# Designing a minibinder for protein RibT

The target is protein RibT.

Target sequence: MLIRYKKSYEKIAMGLLSFVPSEKEIKVLLQTIRKYEEDEKWQLFLWKNGDDIIGVVGIHFKNDHEAEIEHISVNPSYRAQGVGRAIILALGTALGEDVRVVPSAAIKSYFENCFREEEKETKD

Starting binder sequence: QSEFIRRLRDFKDRYSSGIKNPEDREALEHLFDNFLLMAERLPFSPEEQTHVFRFLDDAYKSFLRRQ

Predicted complex (target, then binder):
Amino acid sequence: MLIRYKKSYEKIAMGLLSFVPSEKEIKVLLQTIRKYEEDEKWQLFLWKNGDDIIGVVGIHFKNDHEAEIEHISVNPSYRAQGVGRAIILALGTALGEDVRVVPSAAIKSYFENCFREEEKETKD
Amino acid sequence: QSEFIRRLRDFKDRYSSGIKNPEDREALEHLFDNFLLMAERLPFSPEEQTHVFRFLDDAYKSFLRRQ
């Protein structure tokens, strides 16, 4: 379930964001969080699995009709379970039909991998 | 907050020893280390401390299920 970031989850959001290569240093990470808190064009969301936060996604509104995913991270213990894909699909639903969701250059490979199922070879 | 840091170090050592896959162990240790680094520079409220331990406990249990 996708929820909006709130200050009480700052440390968890930072912990998840620290896996994004650009966000490894605490100084940079603090600047990123403050941007999401202070600029209405930058919005941060958390992904809840039951009572647990296991993911984070951040978007930048390029205009009223286009939101670019700038950050996405999933708790590594939940990798390969379709969580990244679920977050992106839920984001599209939450923003509505008038807003197109696209990956930033840094997120493009991650975004494409979320929709590439290697797949399950069928075995009959 | 020195107690929080001590608890994080204790939990890191105990939980990491239970993860046999070295990549999963390293990822769990990375989660602990991120919070340890933050705790040296930033205050954590009691509520935030609870959130962190719940997050780390869930990560640990999730890694165990993969084994």

Binding was never measured; every structure and outcome here is a computed prediction.

## Helix 2 and its neighboring contacts

The predicted effect of L31A + F35D + P43K + F63H is a large impairment. In the starting binder, L31 rests against target F19 and P76, F35 against I12 and G15, and F63 against P76 and S77, while the P43 backbone hydrogen-bonds to K11. The variant cannot be placed reliably. Lost hydrophobic contact is a plausible cause, though no swap is isolated.

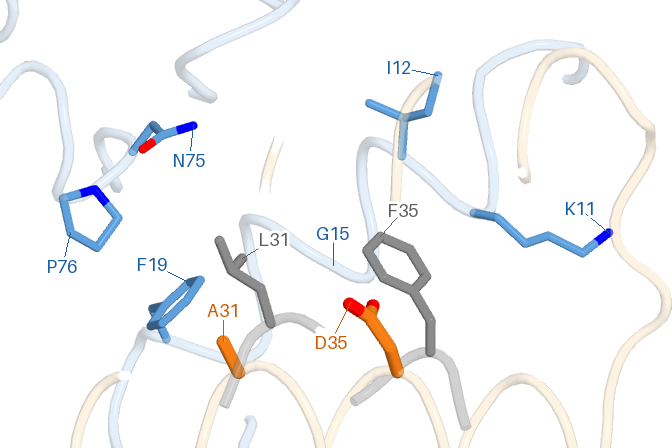
L31A and F35D near target I12, G15, F19 and P76, with old side chains gray, new ones orange and target residues blue. Throughout, dashed lines are the polar contacts of just the one model drawn; the text goes by what most predictions agree on, which may be fewer bonds.

Introducing R41V raises the binder's predicted affinity. The arginine only grazes target I26, and valine grazes both I26 and L30. Elsewhere, binder H30 gains hydrogen bonds to target S18 as N34 loses its own. A small nonpolar group may suit this hydrophobic edge, but such light contact explains little. This variant becomes the best design so far.

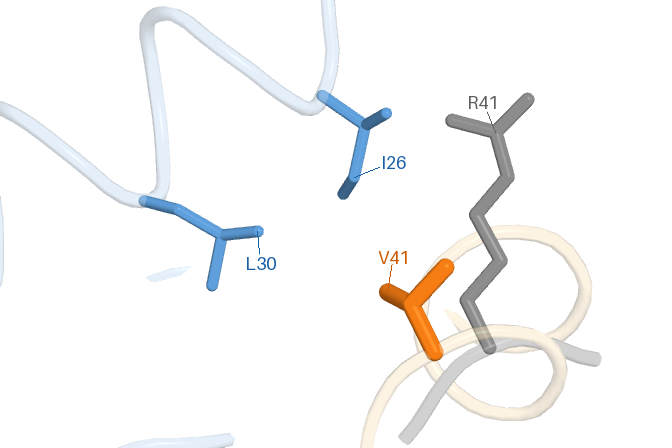
R41V beside target I26 and L30.

In this model, D24R appears to leave the binder worse at binding. Aspartate forms a salt bridge with target R79, whereas arginine finds no lasting partner. Reversing the charge may cost a useful attraction in this design, and D24 stays.

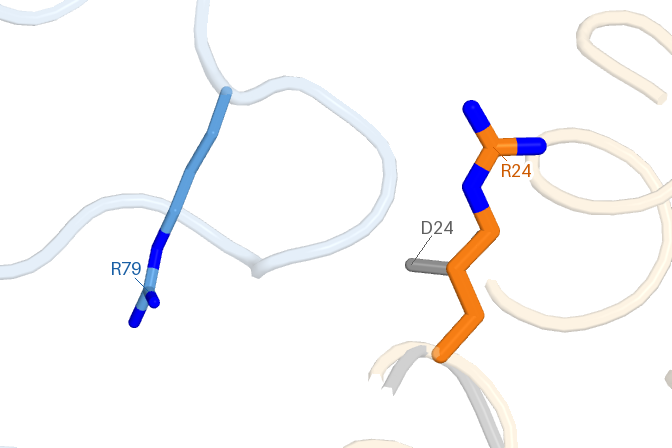
D24R beside target R79.

## Helix 3 along the target surface

Carrying A59M, the binder is predicted to match the best design so far. Alanine just brushes target N75 and S77; the longer methionine settles against N75 and P76. Binder D58 and S62 lose some packing, perhaps offsetting the gain, and the swap is not kept.

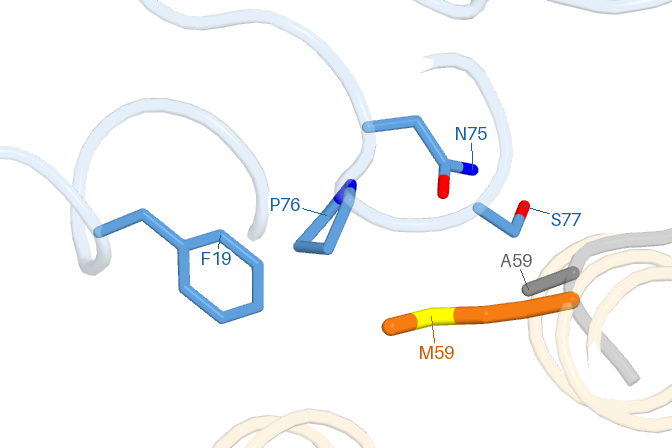
A59M near target N75, P76 and S77.

For V52P, the prediction is a large loss of binding. Valine lightly touches target K11 and I12, and proline loses even that. Proline lacks a backbone amide hydrogen, so the likelier cause is distortion of helix 3, whose S62 and R66 also lose contacts. Valine stays.

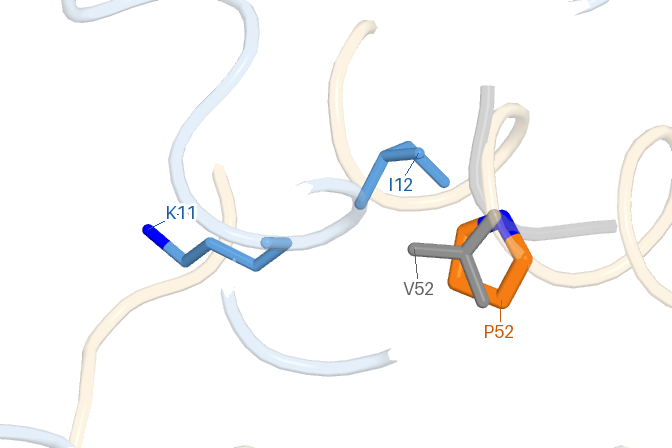
V52P near target K11 and I12.

Introducing R66L leaves predicted affinity about the same. Arginine lies against target S77 and R79 and hydrogen-bonds to the R79 backbone; leucine retains only the S77 contact. Relief from the neighboring positive charge may balance the lost bond. The swap is set aside.

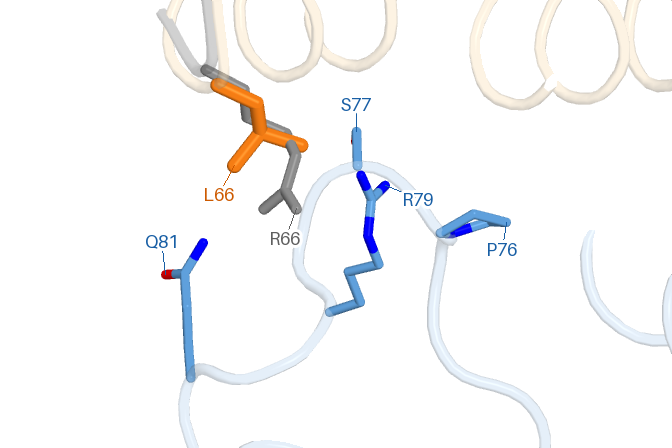
R66L near target S77 and R79.

In the model, N21R + V52T + D58R + A59M appears to make binding no better or worse. Binder position 21 stays clear of the target, T52 grazes the same residues as valine, and M59 reaches target P76. R58 forms a salt bridge with target D52 but gives up aspartate's contact with Y78, and binder D24 loses its salt bridge. None of these swaps is kept.

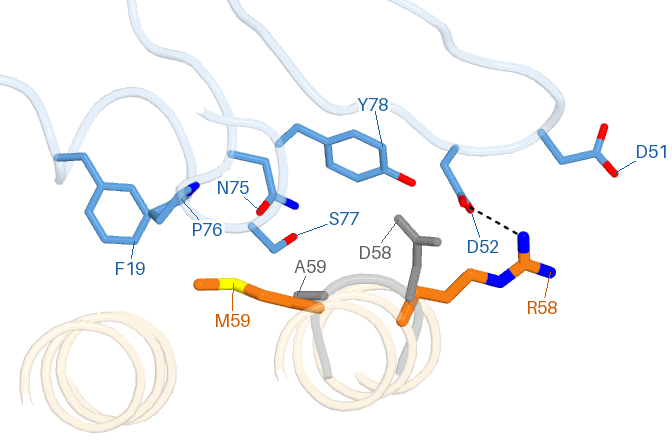
D58R and A59M near target D52, P76 and Y78.

Carrying D58R alone, the binder is expected to bind about as well as the best design so far. Repulsion from target D52 again becomes attraction, while the hydrogen bond and packing with Y78 disappear. The exchange seems even, so a new salt bridge need not be a net gain. D58 stays.

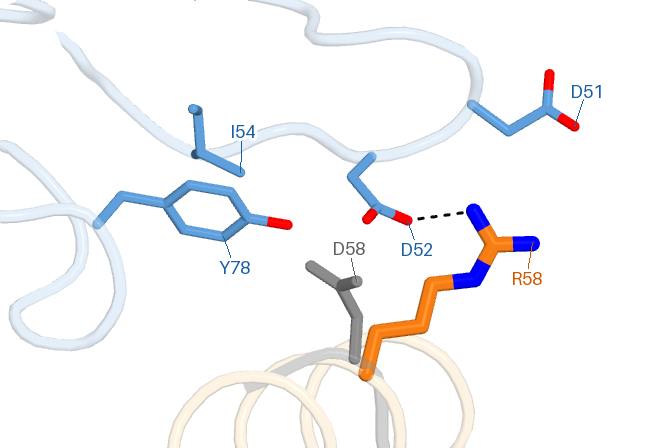
D58R near target D52 and Y78.

## Both helices and the loop between them

The computed effect of L31F + F35Q + L42K + R66D is a severe impairment. Originally, binder L31 meets target F19, F35 meets K11 and G15, L42 meets K11, M14 and L30, and R66 meets S77 and R79. The variant has no dependable bound position. Polar replacements for F35 and L42 are reasonable suspects, without proof, and all the swaps are dropped.

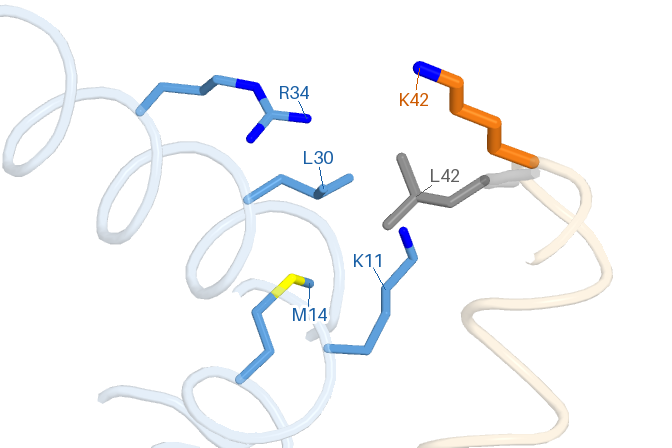
L42K near target K11, M14, L30 and R34, with the variant laid onto the earlier design's pose.

Introducing N34I + V52T + A59M + S62R strengthens predicted binding. I34 takes over asparagine's contact with target S18, T52 grazes I12, and M59 reaches P76. Like serine, R62 lies against target S77 and Y78 and hydrogen-bonds to Y78. Binder R66 gains hydrogen bonds to the P76 and S77 backbone, while D58 withdraws from Y78. The helix may fit this target loop better, but no single swap can take the credit. This variant becomes the best design so far.

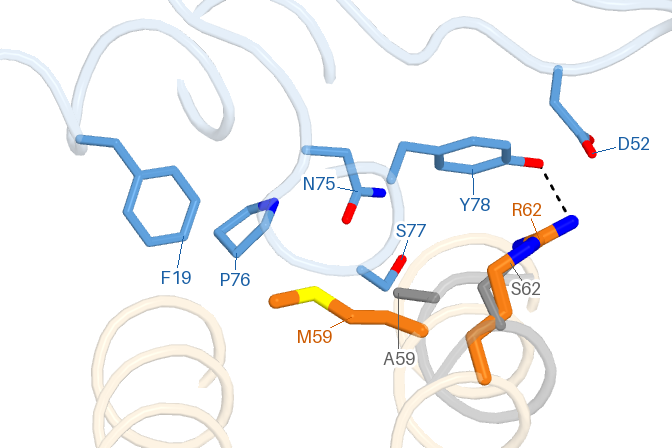
S62R and A59M near target P76, S77 and Y78.

In this model, the reversal V41R appears to leave binding about level. Arginine now rests against target I26, where valine only skimmed I26 and L30. Valine's earlier advantage evidently depends on the surrounding design, though the contacts do not show how. V41 is retained.

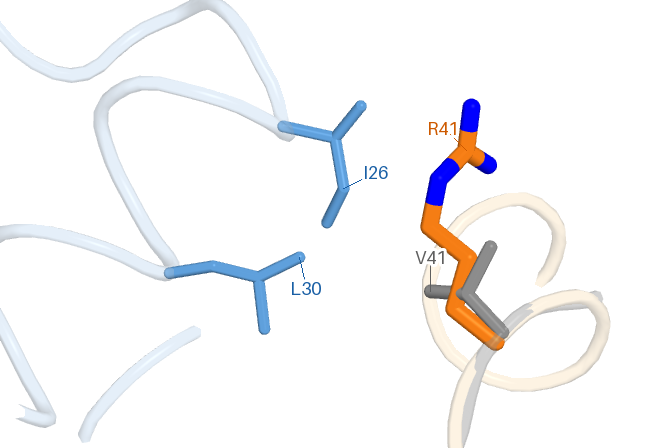
V41R beside target I26 and L30.

Carrying N21R + H30G + L31K + R62E, the binder forms a weaker predicted interaction than the best design so far. R21 loses a faint contact with target R79, and G30 abandons S18 and F19. K31 takes over the hydrogen bonds to S18 and still touches F19, but no longer G15. E62 keeps target S77 and loses Y78. These losses, perhaps with glycine loosening the helix, may outweigh lysine's contribution. The variant is discarded.

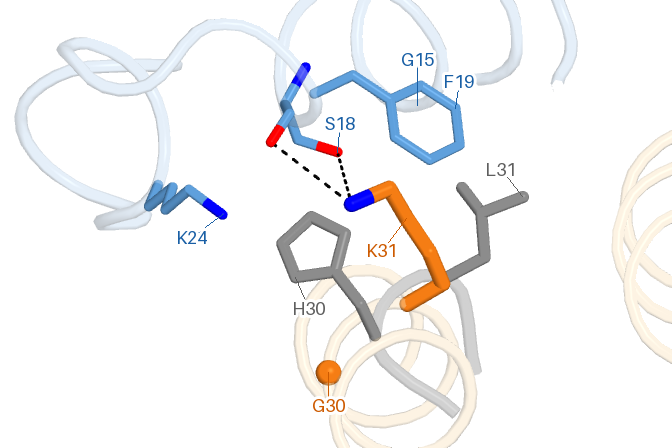
L31K and H30G near target G15, S18 and F19.

## The hydrophobic patch and the target's P76 loop

The predicted effect of M38F is roughly neutral. Methionine touches target K11 and M14; phenylalanine leaves K11 and spreads across M14, G15, I26 and L29. The patch seems to accept either hydrophobic shape without rewarding the wider contact. M38 stays.

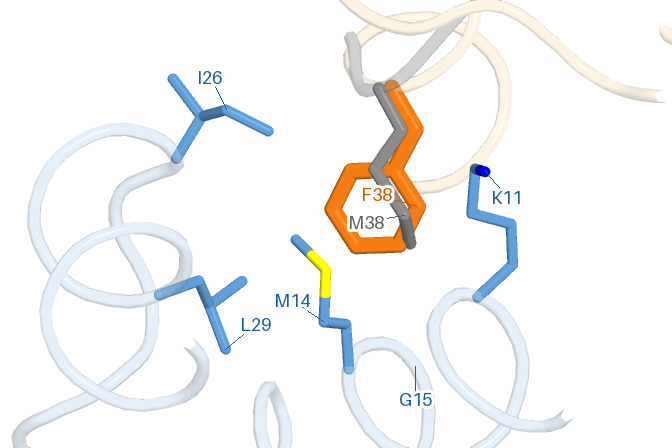
M38F among target K11, M14, G15, I26 and L29.

Introducing A27I + L42E + R54K + R62F sharply lowers predicted affinity. I27 keeps alanine's contacts with target F19 and P76, K54 gains a salt bridge to D52, and F62 loses Y78. E42 pairs with target K11, but sits near the negative E10 and surrenders leucine's packing with M14 and L30. The new salt bridges apparently cannot repay these losses, though the blame cannot be apportioned. The variant is dropped.

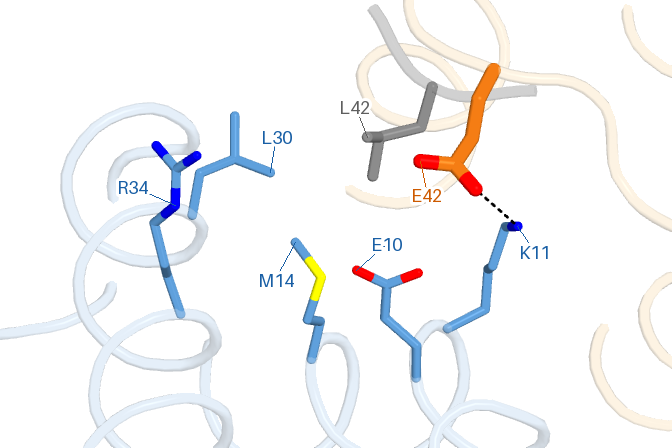
L42E near target E10, K11, M14 and L30.

In the model, F55Q + M59N + R62I + F63S appears to leave the binder worse at binding. Q55 loses phenylalanine's firm contact with target I12 and L16. N59 exchanges P76 for S77 and a hydrogen bond to N75, I62 keeps its packing but cannot hydrogen-bond to Y78, and S63 leaves P76 and scarcely reaches S77. Together the swaps strip hydrophobic cover from the target, a likely cost, and none is kept.

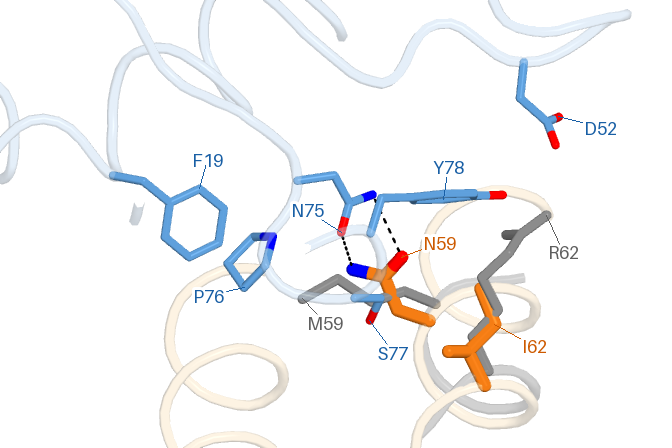
R62I and M59N near target N75, P76, S77 and Y78.

Carrying D24R, this time in the newer background, the binder is predicted to match the best design so far. The salt bridge to target R79 disappears again, but binder R54 gains one with target D52. That may compensate, which would make the value of D24 depend on context. The swap is not adopted.

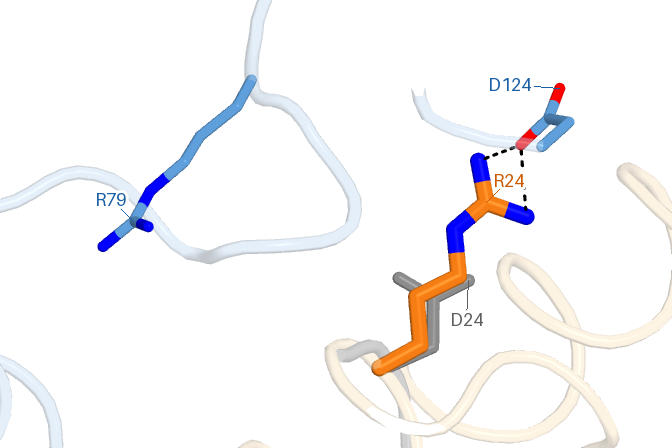
D24R near target R79 and D124.

## What RibT wants from a binder

The best design overall carries N34I + R41V + V52T + A59M + S62R. It is predicted to bind better than the starting design, with a confidently modelled interface.

Final binder sequence: QSEFIRRLRDFKDRYSSGIKNPEDREALEHLFDIFLLMAEVLPFSPEEQTHTFRFLDDMYKRFLRRQ

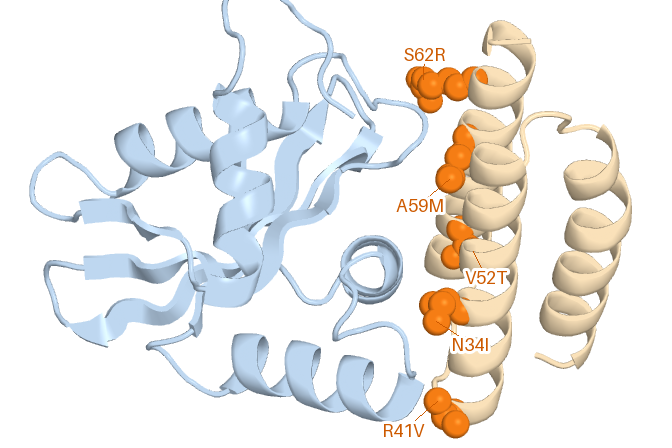
The whole final complex, with the target pale blue, the binder pale orange and side chains that differ from the start as orange spheres.

The predictions favor a hydrophobic face against the target helix running from K11 to F19, supplied by binder L31, F35, L42 and F55, with methionine or phenylalanine at 38. Binder M59 and F63 extend this face to target P76. Most of the evidence comes from combined swaps, so it supports the face as a whole better than any one residue.

Around that face, the favored design has H30 hydrogen-bonding to target S18, R62 hydrogen-bonding to Y78, and E48 and the P43 backbone engaging K11. Aspartate at binder position 24 and valine at 41 are the safer choices, although their advantage depends on context. Binder position 58 tolerates either charge, and 66 accepts arginine or leucine.

The predictions argue against proline at binder position 52 and against sets of swaps that make the hydrophobic face polar or charged, even when they add salt bridges or hydrogen bonds.